# Designing a minibinder against glycine cleavage system H protein

A phenylalanine on a β-strand was the landmark of this site on the glycine cleavage system H protein of Acidobacterium capsulatum, with valines and glutamates around it. The binder was a helical protein of 63 residues. All structures and binding effects here were computed, and none was tested experimentally.

Target sequence: MAYPANYRYTREHEWIEIDGKTGTVGITDYAQNSLGDIVFVESPKVGDKIEKGKVFGSVESVKAVSDLYAPVSGTVTAVNEELANAPEKINTDAHTAWIMKIELSDAAEAESLLDATAYEAFVKEETGH

Starting binder: SLEEKKRLLREEAAANSPKFLKPFDKLAAYFGENAGEVSEAEIDRRISRLQRLYEKDKRRRAQ

Modelled complex:
Amino acid sequence: MAYPANYRYTREHEWIEIDGKTGTVGITDYAQNSLGDIVFVESPKVGDKIEKGKVFGSVESVKAVSDLYAPVSGTVTAVNEELANAPEKINTDAHTAWIMKIELSDAAEAESLLDATAYEAFVKEETGH
Amino acid sequence: SLEEKKRLLREEAAANSPKFLKPFDKLAAYFGENAGEVSEAEIDRRISRLQRLYEKDKRRRAQ
């Protein structure tokens, strides 16, 4: 699988696509594969303020519940309501199945995020063998 | 038995949170395939948590 080159990534397996001051956030294909069948996405509310590195929601799979960490700080402008009825869309195409959109409060925060090459190397190292 | 527990919980879900049935069935299948690896207490916690989340989401969307 390929990680979109225009996305940035966290070590907690979130992706963000930044277009100007707008960020679109989801979890990576590696994350959904590790989690298994996803049965619920706990999303923030539009208007919520989120802080880089803090929990903004969670994903529940048949195997586990995993917290979602904000890649950057900002204000939630949209939540993907399709995931309320069809959370398995994350399993089908994680890099399109966005969870939230945000207006970034500090664009410089994205400079510390992994690019696709660095994230791929990180995932390879994490699998070890 | 796990099958009897599944049936009773499914009946409760159908009455209270119909959207919960599909995710409930996925959890139940996983726990059935992994029965020796997961305690009944953990199964109960996971099902109850998920049911509460679906009921919370149902109330949110009704507004």

Binder helix 2 lay across target V39 and V62, while helix 3 covered target F40 and paired with target E42 and E60. Each step was made from, and compared with, the best design so far. Residues belong to the binder unless marked as the target's.

## Helices 2 and 3 of the starting interface

Step 1 was R46H, which lowered affinity in silico. On helix 3, R46 had made a salt bridge with target E60 and hydrogen bonds to the backbone of target S61 and V62. The variant could not be placed reliably, perhaps because histidine is shorter and mostly uncharged.

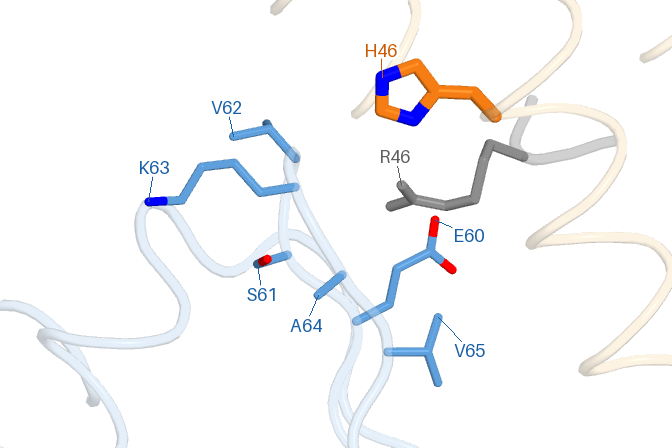
R46H, with the old side chain gray, the new one orange, and target E60, S61, V62, K63, A64 and V65 blue. Dashes in these pictures mark polar contacts in a single prediction; only those that persist from model to model count as bonds in the text.

Step 2, K19R+K22R, was flagged for a predicted loss of affinity. On helix 2, K19 had hydrogen-bonded to target N85, and K22 had paired with target E88. Both charges were kept, and without a dependable structure the loss went unexplained.

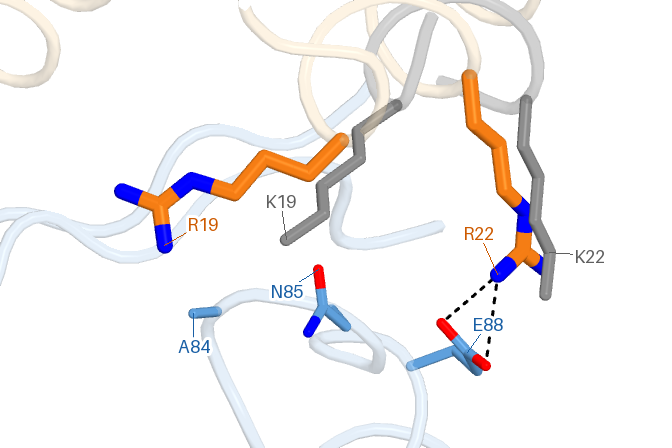
K19R+K22R beside target A84, N85 and E88.

In step 3, R61N probably weakened modeled binding. R61, near the end of helix 3, had only grazed target A84 and N85, and the variant's placement was uncertain, so the contacts offered little explanation.

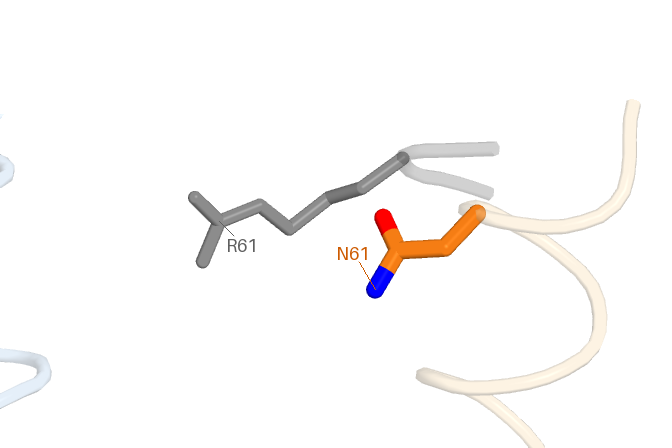
R61N, with the old binder overlaid on the new pose and no target residue close enough to draw.

With L50R+D57Q in step 4, the starting design was predicted to remain the better binder. On helix 3, L50 had rested against target V39 and F40, and D57 against target F40. No clear binding mode emerged. A charge on that hydrophobic patch was a plausible cause, but neither substitution was tried alone.

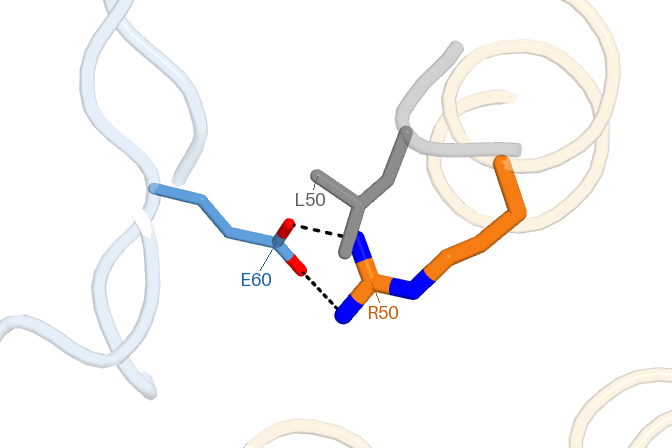
L50R near target E60, with the old binder overlaid on the new pose.

Step 5, K26N, was expected to weaken the complex. K26 on helix 2 had leaned on target V39, presumably through the hydrocarbon stretch of its side chain. Short, polar asparagine offers little such surface, though its own contacts stayed unresolved.

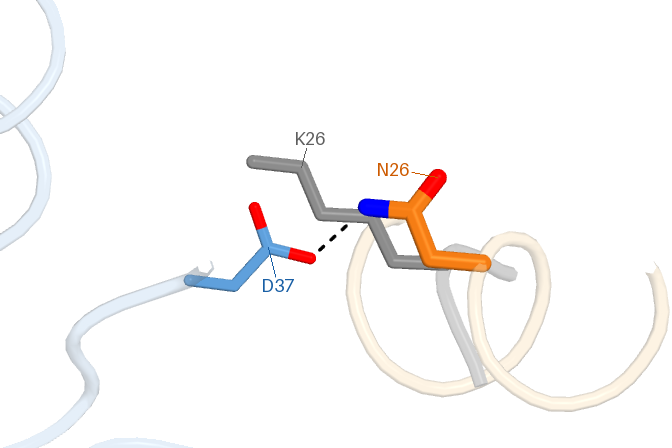
K26N near target D37, with the old binder overlaid on the new pose.

When K22R was applied alone in step 6, predicted binding stayed about flat. Arginine preserved the salt bridge to target E88. Elsewhere, D57 left target F40, and R60 traded its pairing with target E81 for a position near the like-charged target K45. The substitution was not kept.

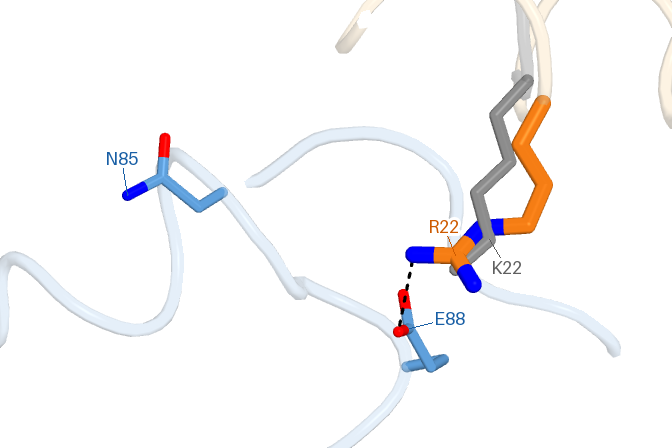
K22R beside target N85 and E88.

In silico, step 7's R46I lowered affinity. Isoleucine could supply neither the charge for target E60 nor side-chain hydrogen bonds to the nearby backbone, which likely explained the poorly defined complex. The starting design still stood.

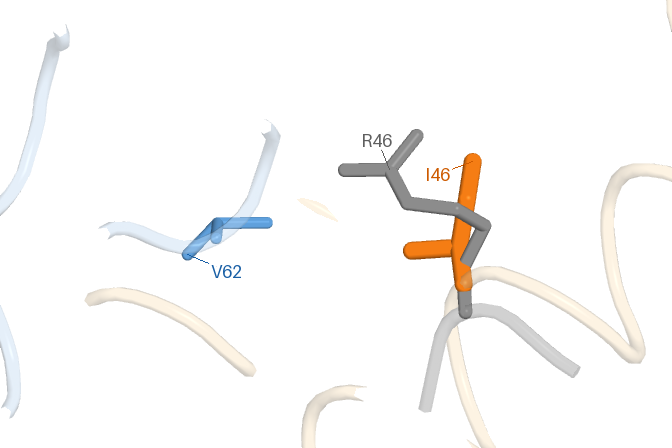
R46I near target V62, with the old binder overlaid on the new pose.

## Helix 2 beside target V39 and F40

Step 8, P23I, was flagged for a predicted gain in affinity. Isoleucine touched target V39 as proline had, but its neighbors changed: K19 and F20 now met target F40, and K19 moved its hydrogen bond from target N85 to the backbone of target A84. K22 lost its bridge to target E88, and L50 its contact with target V39. Removing a helical proline may have let helix 2 settle better. P23I was carried forward.

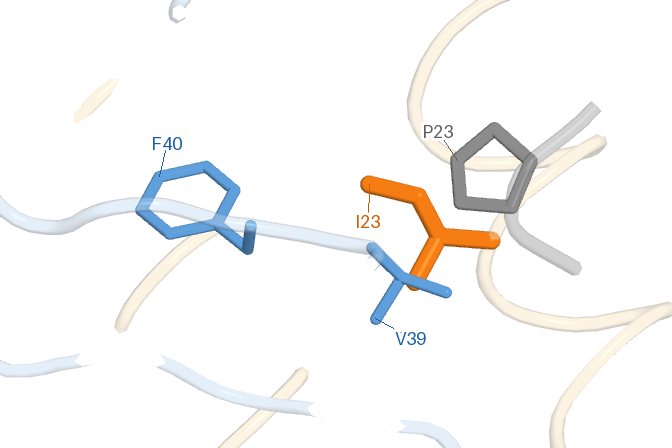
P23I beside target V39 and F40.

In step 9, K19R strengthened modeled binding and was also kept. Arginine retained the hydrogen bond to the backbone of target A84 and lay against that residue instead of target F40. Its broader tip may have fitted there better. Given step 2, the benefit seemed to depend on the surrounding sequence.

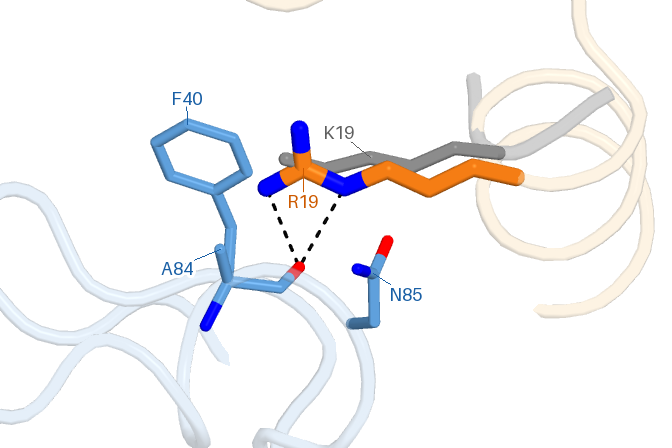
K19R beside target F40, A84 and N85.

## The target's acidic strands and V62–K63 loop

With R49D in step 10, the best design so far was predicted to remain much the better binder. R49 on helix 3 had bridged target E42 and E60, hydrogen-bonded to target S58 and touched target V65. The variant had no convincing placement, and aspartate would presumably repel both glutamates.

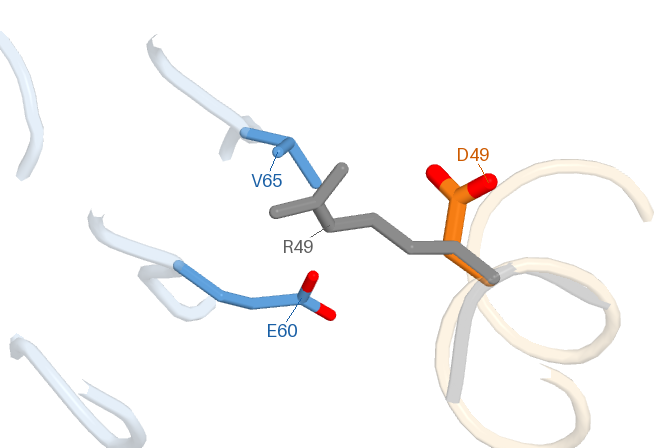
R49D near target E60 and V65, with the old binder overlaid on the new pose.

Step 11, K26V+L53K, was expected to weaken the complex. Valine kept the contact with target V39, while K53 on helix 3 stayed on target F40 and added a salt bridge to target E42. However, F20 lost target F40 and R46 lost target V65, among other shifts. The added ion pair apparently did not make up for the rest.

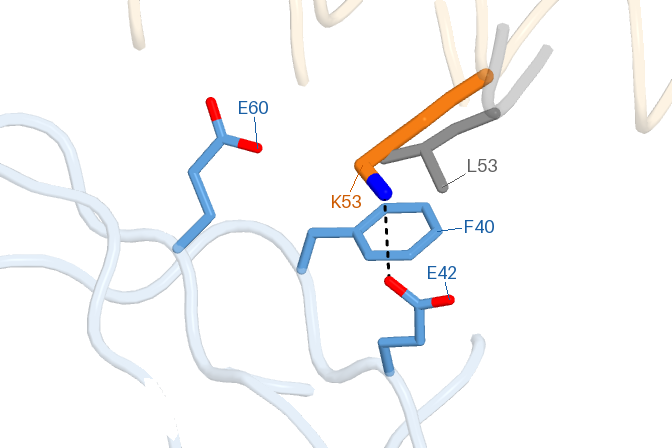
L53K beside target F40, E42 and E60.

When Y30W+R49A was applied in step 12, predicted binding fell sharply. Y30 on helix 2 had lain against target V62 and K63, and alanine removed the charge that R49 had offered the glutamates. With no trustworthy structure, the blame could not be divided.

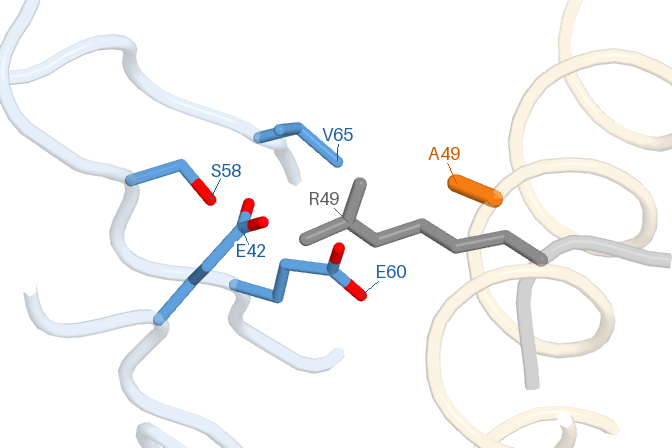
R49A beside target E42, S58, E60 and V65.

Step 13 was Y30Q, which greatly lowered affinity in silico. The complex became ill-defined, suggesting that flexible, polar glutamine could not replace a flat ring against target V62 and K63.

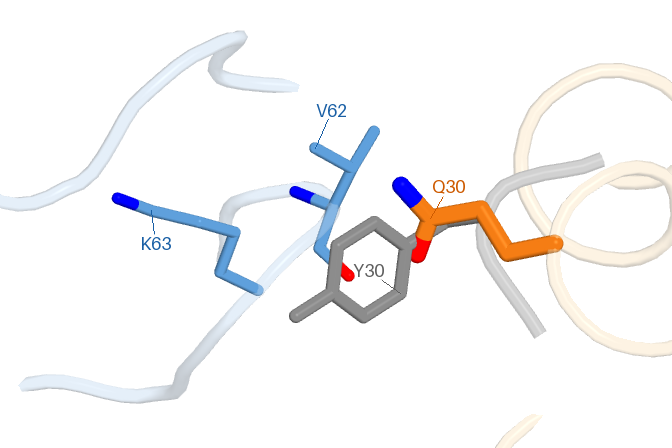
Y30Q beside target V62 and K63.

Step 14, Y30M, was flagged for a large predicted loss of affinity. Again the binder could not be positioned with confidence. Hydrophobicity alone seemed insufficient at this loop, pointing to something more particular about tyrosine, such as its shape.

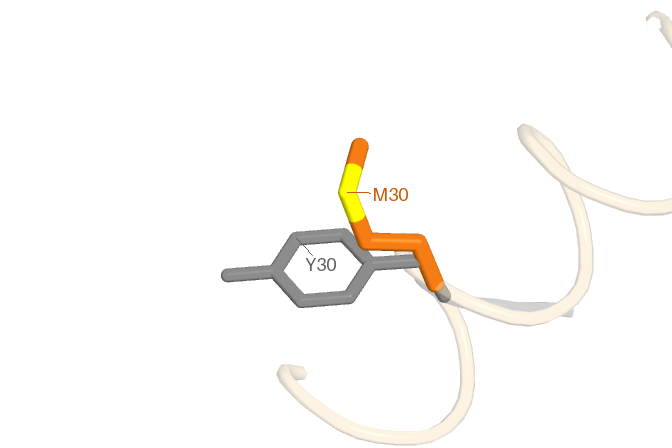
Y30M, with the old binder overlaid on the new pose and no target residue close enough to draw.

## Side chains facing the target's backbone

In step 15, K22R+R46T greatly weakened modeled binding. K22 had by then only brushed target E88, whereas R46 had held its salt bridge and backbone bonds and touched target A64 and V65. The new contacts were unresolved. R46T was the likelier culprit, although it was not isolated.

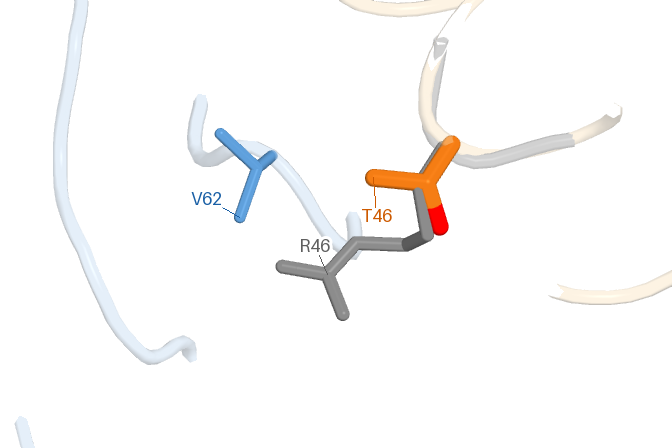
R46T near target V62, with the old binder overlaid on the new pose.

With K22R+I23T in step 16, the best design so far was predicted to be outperformed. T23 sat against target V39 and F40 and hydrogen-bonded to the backbone of target V39, while R22 bonded to target N85. R19 also reached target F40 and the backbone of target V41. Threonine's methyl and hydroxyl plausibly suited a strand offering both greasy side chains and available backbone groups. Neither substitution was tried alone in this background, and both were carried forward.

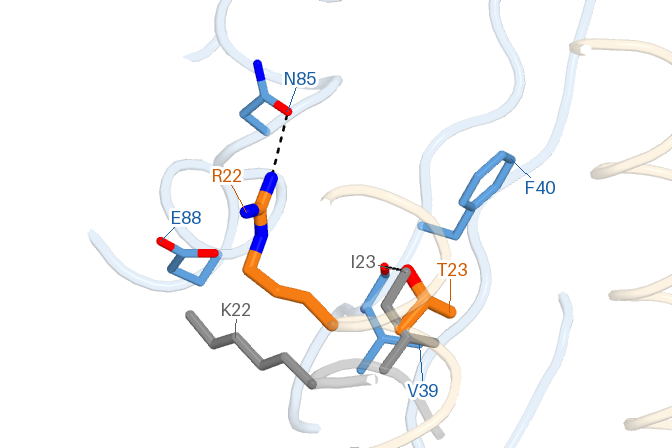
K22R+I23T beside target V39, F40, N85 and E88.

Step 17, R46M, was expected to weaken the complex severely. Methionine offered much of arginine's length but no charge for target E60 or donors for the target backbone. No reliable arrangement emerged, suggesting that reach alone was not enough.

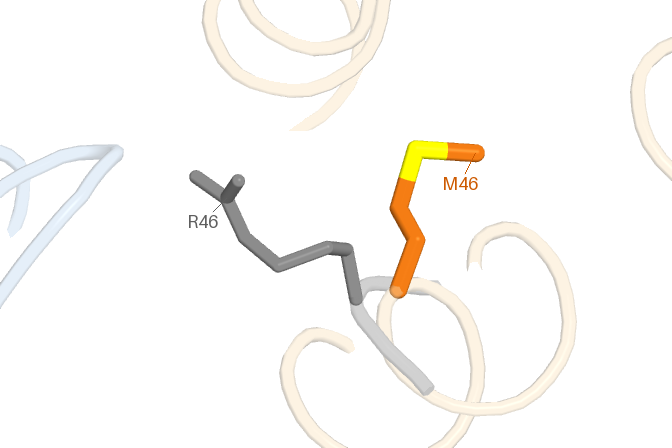
R46M, with the old binder overlaid on the new pose and no target residue close enough to draw.

When R46Y was applied in step 18, predicted binding dropped steeply. Tyrosine found no lasting contact and the binder shifted, with R19 moving off target F40 toward target N85 and P87. R46 therefore seemed to help position the whole binder.

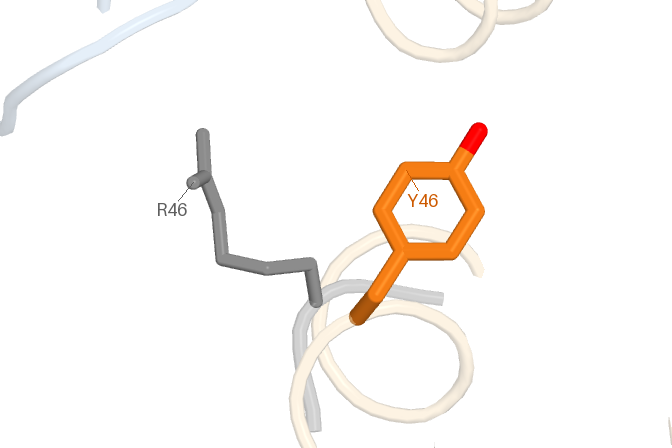
R46Y, with the old binder overlaid on the new pose and no target residue close enough to draw.

In silico, step 19's R19Y+K26V greatly lowered affinity. R19 had bonded to the backbone of target V41 and A84, and K26 had touched target V39. Tyrosine was unlikely to reproduce those bonds, but the new geometry was uncertain and K26V may have contributed.

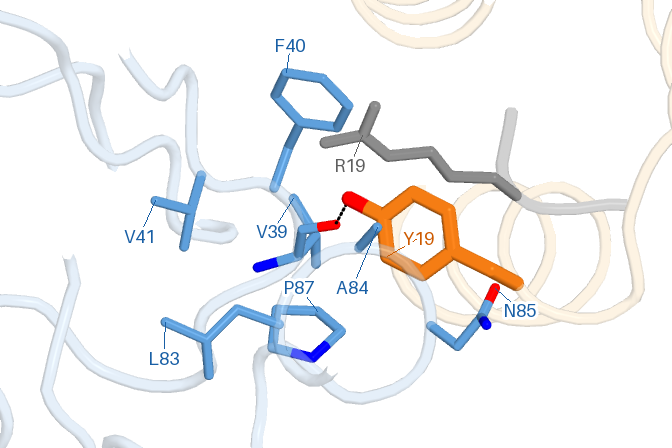
R19Y beside target V39, F40, V41, L83, A84, N85 and P87.

## The whole interface

The best design overall came from step 16. It differed from the start by K19R+K22R+P23T and was predicted to bind far better, with a confidently modeled interface.

Final binder: SLEEKKRLLREEAAANSPRFLRTFDKLAAYFGENAGEVSEAEIDRRISRLQRLYEKDKRRRAQ

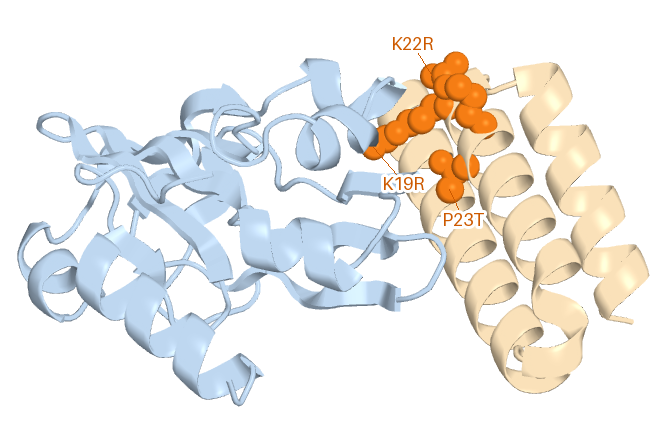
The final complex, with the target pale blue, the binder pale orange and the side chains that differ from the start as orange spheres.

On helix 3, the predictions favored arginine at both 46 and 49. Each paired with target E60, with R46 also bonding to the backbone of target S61 and V62, and R49 to target S58. L53 against target F40 and K56 paired with target E42 extended that face, though their individual value was not established.

On helix 2, they favored tyrosine at 30 against the target loop, arginine at 19 for backbone hydrogen bonds, and lysine at 26 along target V39. At 23, a β-branched residue did better than proline, and threonine combined with R22 did best.

The predictions argued against replacing R46, R49 or Y30, even with side chains of similar size. More tentatively, since those substitutions came in pairs, they also discouraged swapping the leucines at 50 and 53 for charged residues near target F40.